Side-chain preferences of a nanobody designed against a bacterial response regulator

The target was a bacterial response regulator, possibly a single domain of the full protein. Its binding site combined a largely hydrophobic helical surface with a neighbouring loop, and polar and charged residues lay around the rim.

Target sequence: MKRVLMIDDEKEFCMVVKQNLEMKGDYRVDIATDGKSGIAAALHHKPDLILLDIIMPGMGGFDVLRELKNKRETTSIPVIMLTAVGSEEAKEKALGLYDEDYVVKPVLLSDLDAKIRTVLSRRF

Starting nanobody sequence: QLQLVESGGGLVQAGGSMRLSCAASGTIFGYYVGWHRQAPGKQRELVAKIFGYLVIQDDSVKGRFTISRDNTKNTVYLQMNSLKVEDTAVYYCAAESLEPGGPTYWGQGTQVTVSS

The predicted pose of the binder on its target:
Amino acid sequence: MKRVLMIDDEKEFCMVVKQNLEMKGDYRVDIATDGKSGIAAALHHKPDLILLDIIMPGMGGFDVLRELKNKRETTSIPVIMLTAVGSEEAKEKALGLYDEDYVVKPVLLSDLDAKIRTVLSRRF
Amino acid sequence: QLQLVESGGGLVQAGGSMRLSCAASGTIFGYYVGWHRQAPGKQRELVAKIFGYLVIQDDSVKGRFTISRDNTKNTVYLQMNSLKVEDTAVYYCAAESLEPGGPTYWGQGTQVTVSS
């Protein structure tokens, strides 16, 4: 069973994503609703993968990504960035600063699941 | 009580496009809102539904149908492209509560007929 951490300030969205991803029994999804609690959760739970929303109040997704990549305990955890339609600046930042994957909102569940499986398969 | 009114159905030739609308009488926040269809002699099946920014849809319509919403109008749209005769059905708008055992509200349905 793979552990996924979702970091996104929209709690109801997180709960719906968690419910749908866990439906087949292949994942356990933990939720953090802000950047600081997300980093703490990554350190504590050591997830196999992080879903990270770019736009969040306070500490945004790229600030979280930078922190995760600068810590030995979390730098190797793959991150999938969630970005808005037409956010080419955010996409270019993710590709230019770190070699991370992204998924564009609105998020089709089958595409998200396929992306998670693809990213997790690269580690083996 | 949430009421749903569908519009946009009708007759279209195969390969054509059609857009369905579902106007809700109140906020659609807190519901999956989307479309189910029922062809003659078949069971009603999910086409696509949306909650927040999450979309769940049937594999048979992937790449051809797009669900979207306009929160200012409490309206959900289904854009249907590259229509096939197999898409012929009555299309029902539905709003599904997130709560287990919660209500599902249905529209009256709109006929979509795709002719060859």

All structures and changes in binding described here were computed from modelled interfaces, not measured. Numbering is sequential along each chain and follows no antibody scheme.

In the starting model, CDR2 made most of the contacts. It lay against target helix residues between E12 and N20, and its backbone hydrogen-bonded to that of the target's V107 and L109. CDR1 and CDR3 also reached the helix, while the nanobody's framework residue K62 formed a salt bridge with the target's D111. Each step edited the nanobody and was compared with the baseline, meaning the best design up to that point.

The first step was G52S, at a CDR2 glycine that had no consistent contact with the target. It produced a large predicted gain and became the baseline. The serine rested against the target's F13, and the adjacent nanobody residue Y53 now reached the target's E10. A small side chain probably filled unused space, and replacing a flexible glycine may also have steadied the loop.

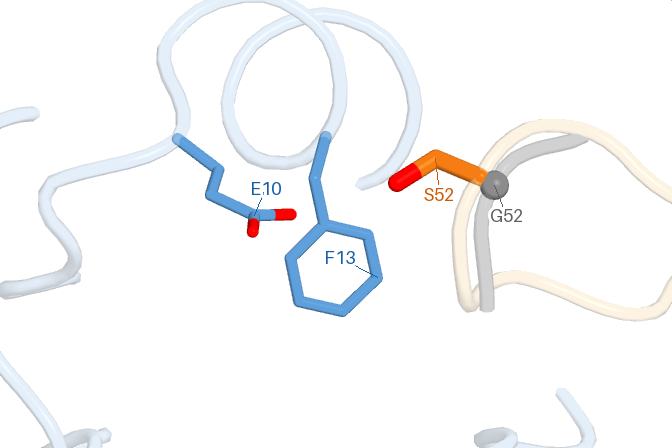
G52S is shown with the old residue in gray, the new side chain in orange and target residues E10 and F13 in blue. These views use one predicted model apiece and draw its polar contacts as dashes; the text follows the consensus of the predictions, so the two can differ.

F51G removed a CDR2 aromatic ring that lay against the target's E12 and V16. Predicted affinity was far lower, and the baseline was kept. The variant could not be placed reliably on the target, so its contacts were unknown. Glycine presumably left this patch of helix uncovered and loosened the loop.

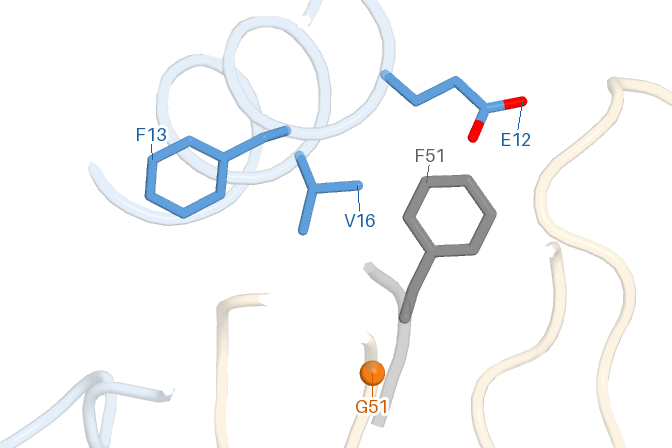
F51G is shown beside target residues E12, F13 and V16.

V55F altered a CDR2 valine that touched the target's L108 and made backbone hydrogen bonds to V107 and L109. The result was a predicted loss, so valine stayed. The phenylalanine preserved those bonds and spread across the target's P106, V107 and L108. This wider contact offered no explanation for the loss.

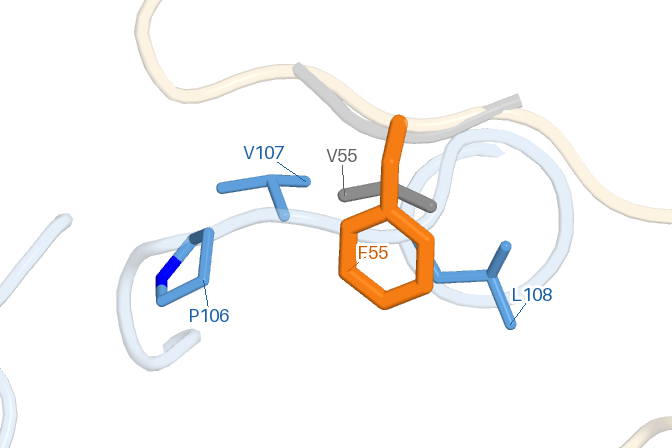
V55F is shown against target residues P106, V107 and L108.

F51N/Y53P replaced both aromatic residues at the CDR2 interface. F51 had covered the target's E12 and V16, while Y53 had touched E10, F13 and K105 and bonded to V107, backbone to backbone. The pair was set aside after a large predicted loss, and no dependable model of the complex emerged. Asparagine offers little hydrophobic surface and proline lacks a backbone NH and restricts loop shape, so either edit could have been responsible.

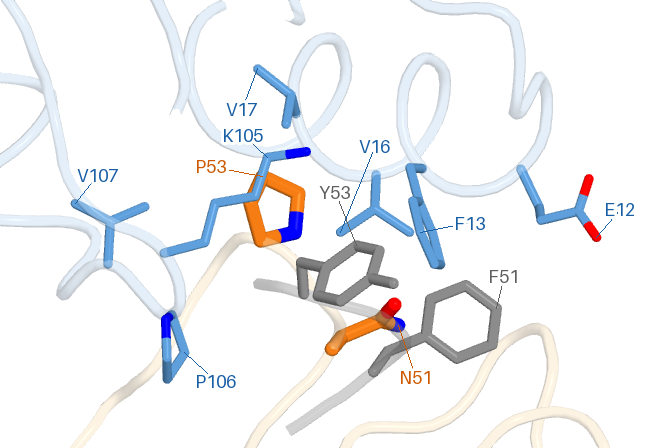
F51N/Y53P is shown with target residues E12, F13, V16, V17, K105, P106 and V107.

S52E/L54I changed the serine beside the target's F13 together with the CDR2 leucine seated among F13, V16, V17 and L109. Predicted affinity fell sharply, and neither edit was retained. The bound arrangement was uncertain. Glutamate may have been repelled by the target's nearby E10 and E12, or isoleucine, which branches closer to the backbone, may have fitted the leucine's space poorly.

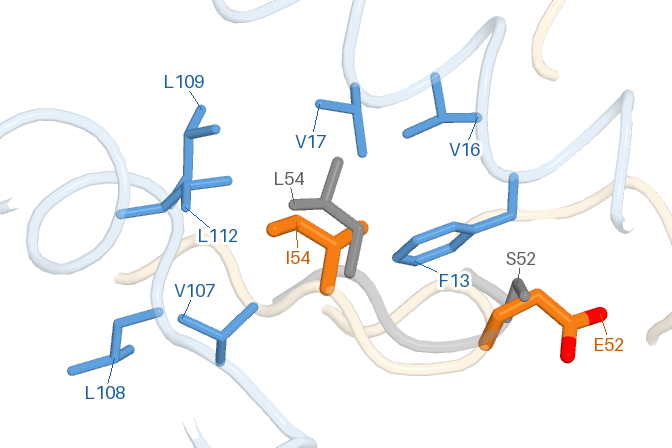
S52E/L54I is shown among target residues F13, V16, V17, V107, L108, L109 and L112.

I56M exchanged a CDR2 isoleucine, which leaned on the target's L109, for a longer, unbranched side chain. A large predicted loss left the baseline unchanged. Methionine still touched L109, and the nanobody's S52 even gained a hydrogen bond to the target's E10, so the contacts did not account for the outcome. One possibility is that the more rigid isoleucine helped hold CDR2 in shape.

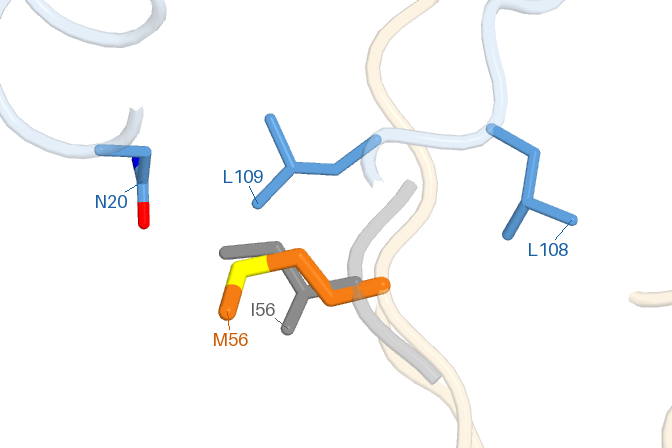
I56M is shown near target residues N20, L108 and L109.

S52N put an amide in place of the serine that met the target's F13. Predicted affinity was lower, and serine was kept. Asparagine maintained the F13 contact and hydrogen-bonded to the target's E10, but the nanobody's Y53 lost its own contact with E10. The larger residue may have crowded its neighbour, and a hydrogen bond that competes with water often gives little in return.

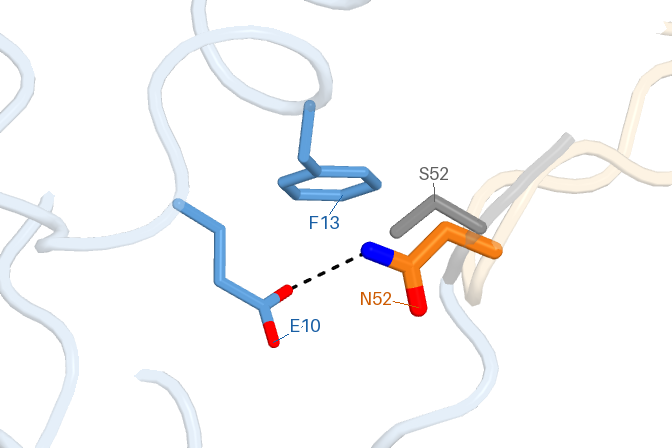
S52N is shown with target residues E10 and F13.

In CDR1, Y32S shortened a tyrosine that lay on the target's V16 and hydrogen-bonded to N20. The predicted loss was large, and the edit was dropped. No clear binding orientation was obtained. Although serine also carries a hydroxyl, it was probably too short to reach N20 or to cover the surface the ring had occupied.

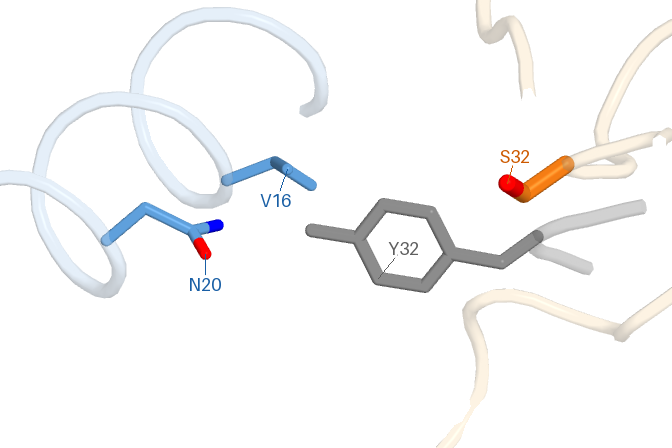
Y32S is shown beside target residues V16 and N20.

S52V replaced the serine next to the target's F13 with a branched hydrophobic residue. This gave a predicted loss and was not carried forward. Valine touched F13 just as serine had, so the contacts did not distinguish them. Taken with the glycine and asparagine variants, the result suggested room for a small side chain and little more.

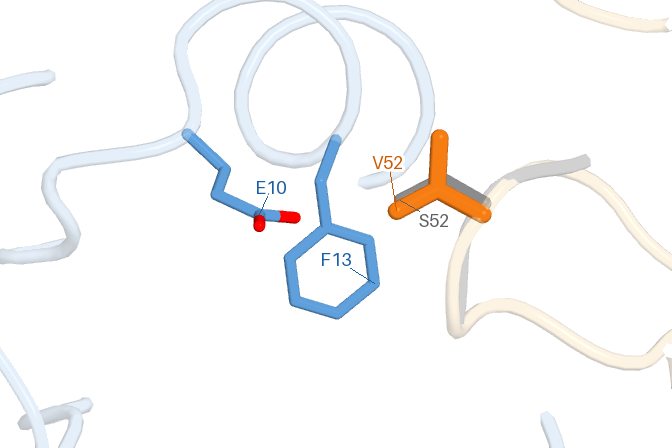
S52V is shown next to target residues E10 and F13.

L54M changed only the leucine lodged among the target's F13, V16, V17 and L109. Predicted affinity was much lower, so leucine remained. Methionine reached the same residues, leaving no missing contact to blame. The hydrophobic cluster may have required the particular shape of leucine, and a flexible methionine generally costs more to hold in place.

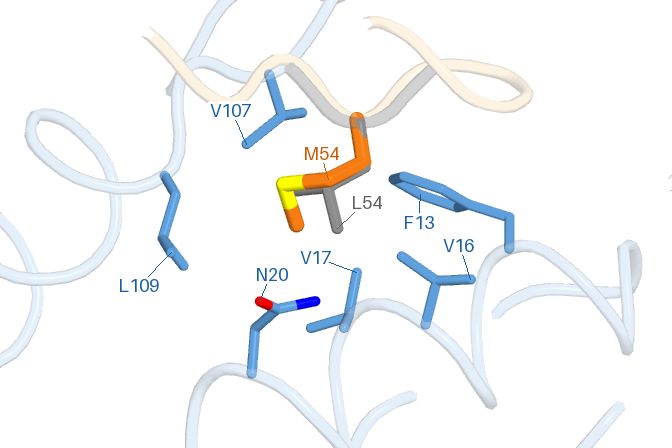
L54M is shown among target residues F13, V16, V17, N20, V107 and L109.

Y53G/Q57M removed the ring that touched the target's E10, F13 and K105, and also replaced a CDR2 glutamine resting on the target's L108. A predicted loss followed, and the baseline stood. G53 kept only its backbone bond to V107 and M57 merely grazed L108, although the nanobody's L54 gained a contact with V107. Reduced packing at either position, or a more mobile loop, could have caused the loss.

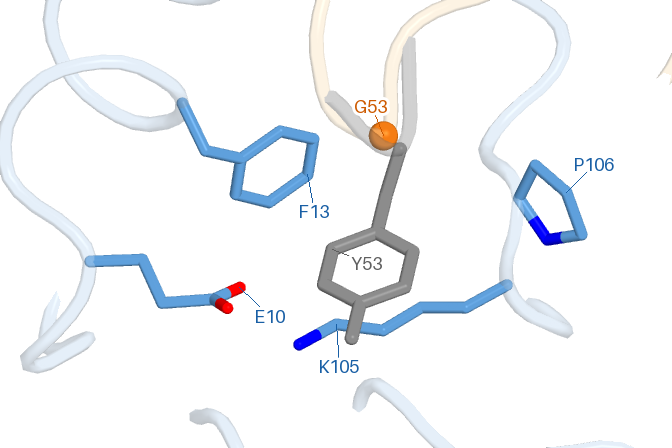
The Y53G edit is shown with target residues E10, F13, K105 and P106.

F51K/Y53W placed a lysine where phenylalanine had met the target's E12 and V16, and enlarged the ring that lay against E10, F13 and K105. Predicted affinity dropped steeply, and both edits were discarded. The modelled complex was too uncertain to yield contacts. Every variant lacking F51 had fared very badly, which pointed to a need for its hydrophobic ring, though the tryptophan may have contributed here.

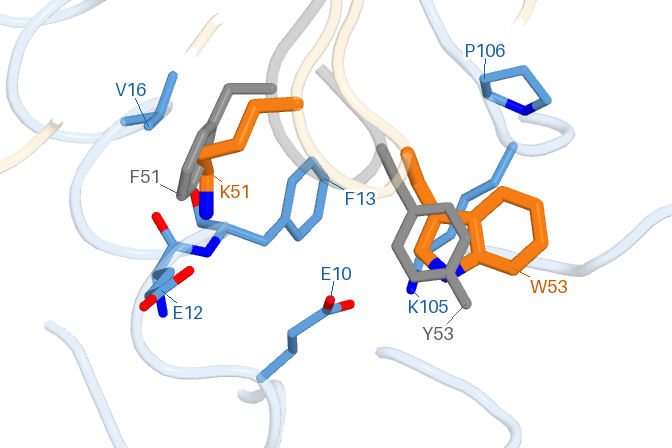
F51K/Y53W is shown with target residues E10, E12, F13, V16, K105 and P106.

F29S replaced a CDR1 phenylalanine that only brushed the target's E12. Predicted affinity was higher, and the edit joined G52S in the baseline. The serine made no persistent contact with the target, so no new interaction explained the gain. A bulky hydrophobic group that buried little beside an acidic residue may have suited the rim less well than a small polar one.

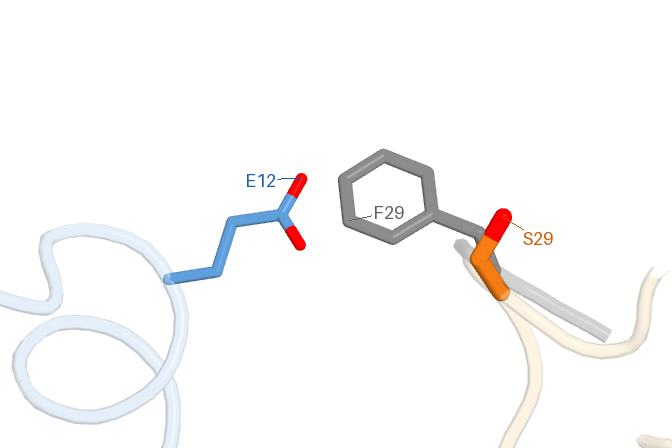
F29S is shown near target residue E12.

I50V/L54H trimmed a CDR2 isoleucine in marginal contact with the target's P106 and replaced the leucine that, in this baseline, touched F13, V16, V17, N20 and L109. The pair brought a large predicted loss and was not adopted. Its position on the target could not be established. A polar histidine in the hydrophobic cluster seemed the likelier cause, given the result of L54M, but I50V was never examined alone.

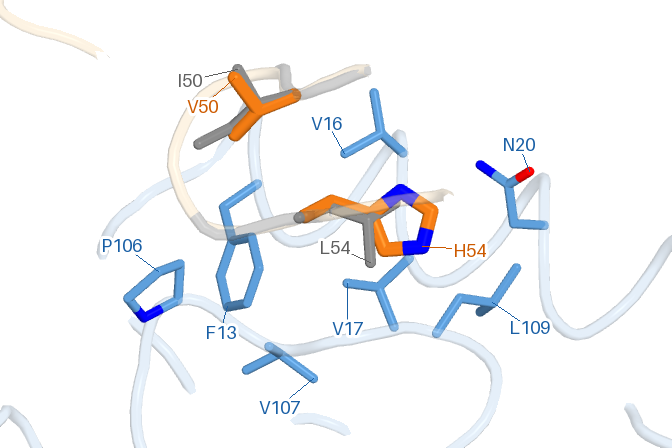
I50V/L54H, laid onto the earlier design's pose, is shown with target residues F13, V16, V17, N20, P106, V107 and L109.

V55W introduced tryptophan at the valine that touched the target's L108 and paired with the backbone of V107 and L109. Predicted affinity was essentially unchanged, and the baseline kept valine. Tryptophan retained the backbone bonds, covered P106, V107 and L108, and hydrogen-bonded to the backbone of P106. Meanwhile the nanobody's K62 lost contact with L108 and gained a hydrogen bond to the target's S110. These changes may have offset one another. Because the larger ring was tolerated, bulk alone could not explain the earlier loss with phenylalanine.

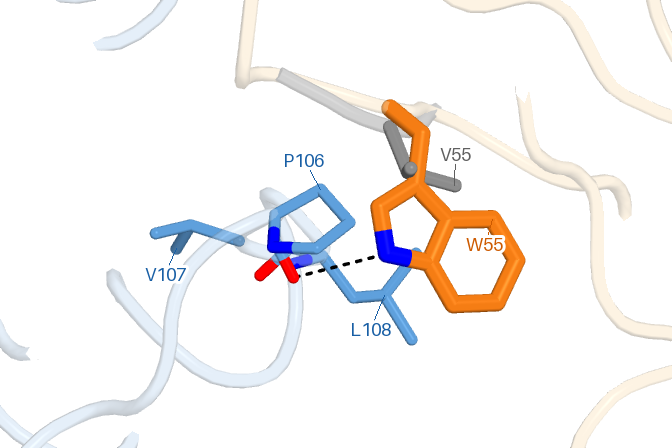
V55W is shown against target residues P106, V107 and L108.

V55I/L98N extended the same valine beside the target's L108 by one carbon and replaced a CDR3 leucine that lay on the target's V16. The combination yielded a predicted gain, and both edits entered the baseline. I55 kept the backbone bonds and the L108 contact while also reaching P106, whereas N98 only skimmed the target's V16 and Q19. Better packing on the loop or a more polar edge could each have helped, but their effects were not separated.

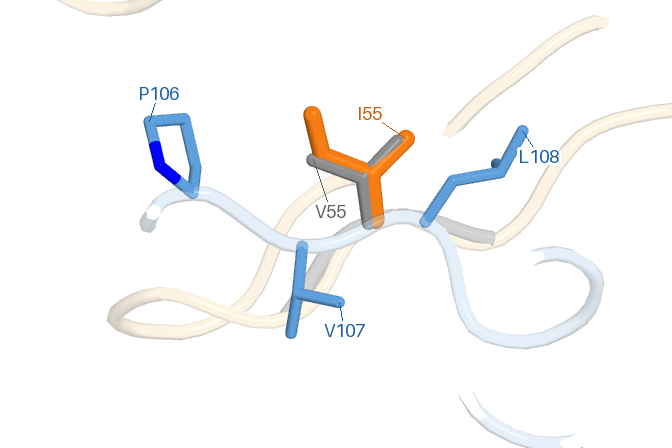
The V55I edit is shown with target residues P106, V107 and L108.

Y53A cut the tyrosine touching the target's E10, F13 and K105 back to a methyl group. There was no appreciable change in predicted affinity, and tyrosine stayed in the baseline. Alanine still met F13 and K105 and kept the backbone bond to V107, although it no longer reached E10 and the nanobody's L54 lost contact with the target's N20. The useful part of residue 53 therefore appeared to be its backbone and the base of its side chain.

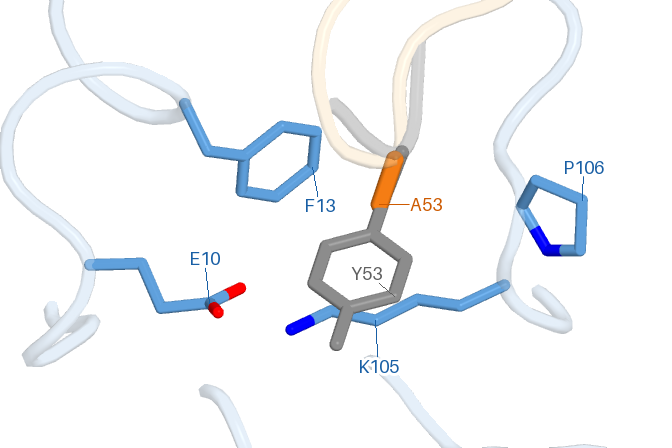
Y53A is shown beside target residues E10, F13, K105 and P106.

S52R/Y53F put arginine at the serine beside the target's F13 and removed the hydroxyl from the tyrosine that contacted E10, F13 and K105. Predicted affinity was lower, so the pair was left out. R52 formed salt bridges with the target's E10 and E12 and lay against E12 and F13. F53 kept its contacts with F13 and K105 and its bond to V107, but lost E10. Since position 53 had tolerated alanine, the size of arginine was the more plausible cost, though neither edit was isolated.

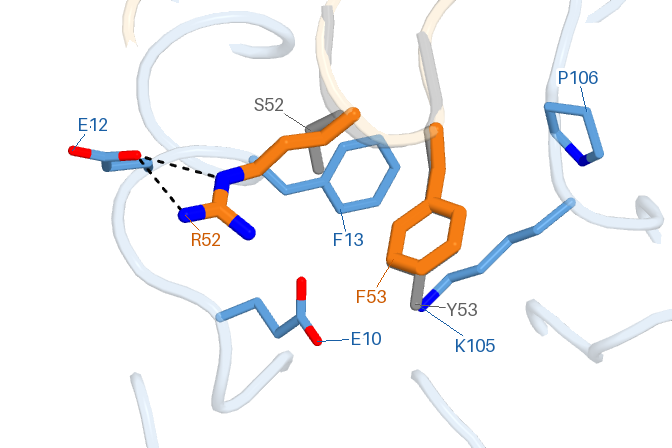
S52R/Y53F is shown with target residues E10, E12, F13, K105 and P106.

The best design overall carried F29S/G52S/V55I/L98N. Its predicted affinity was far higher than that of the starting nanobody, and its interface was modelled with confidence.

Final nanobody sequence: QLQLVESGGGLVQAGGSMRLSCAASGTISGYYVGWHRQAPGKQRELVAKIFSYLIIQDDSVKGRFTISRDNTKNTVYLQMNSLKVEDTAVYYCAAESNEPGGPTYWGQGTQVTVSS

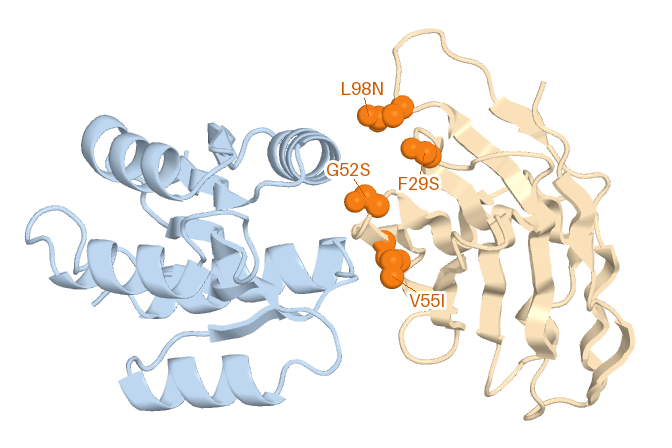
The whole final complex is shown with the target in pale blue, the nanobody in pale orange and the side chains that differ from the start as orange spheres.

Against this target, the predictions favoured a nanobody whose CDR2 paired with the backbone of the target's V107 and L109, through positions 53 and 55, while presenting closely fitted hydrophobic side chains. These were F51 against the target's E12 and V16, L54 within the cluster of F13, V16, V17 and L109, and I56 against L109. Around this core, the nanobody's Y32 supplied a long side chain able to hydrogen-bond to the target's N20. Its Q57 and K62 rested on the target's L108, with K62 also bridging to D111, although neither was edited alone.

Serine was preferred at nanobody position 52 over both glycine and the larger residues tried. Position 53 accepted tyrosine or alanine, and serine did better than phenylalanine at the peripheral position 29. Isoleucine at 55 was favoured in combination with asparagine at 98, whereas aromatic rings at 55 brought no benefit. The predictions argued against removing the rings at 32 and 51, enlarging residue 52 beyond serine, or substituting even methionine at 54 or 56. Added hydrogen bonds and salt bridges to the target's acidic rim were not enough, in any variant that made them, to raise predicted affinity.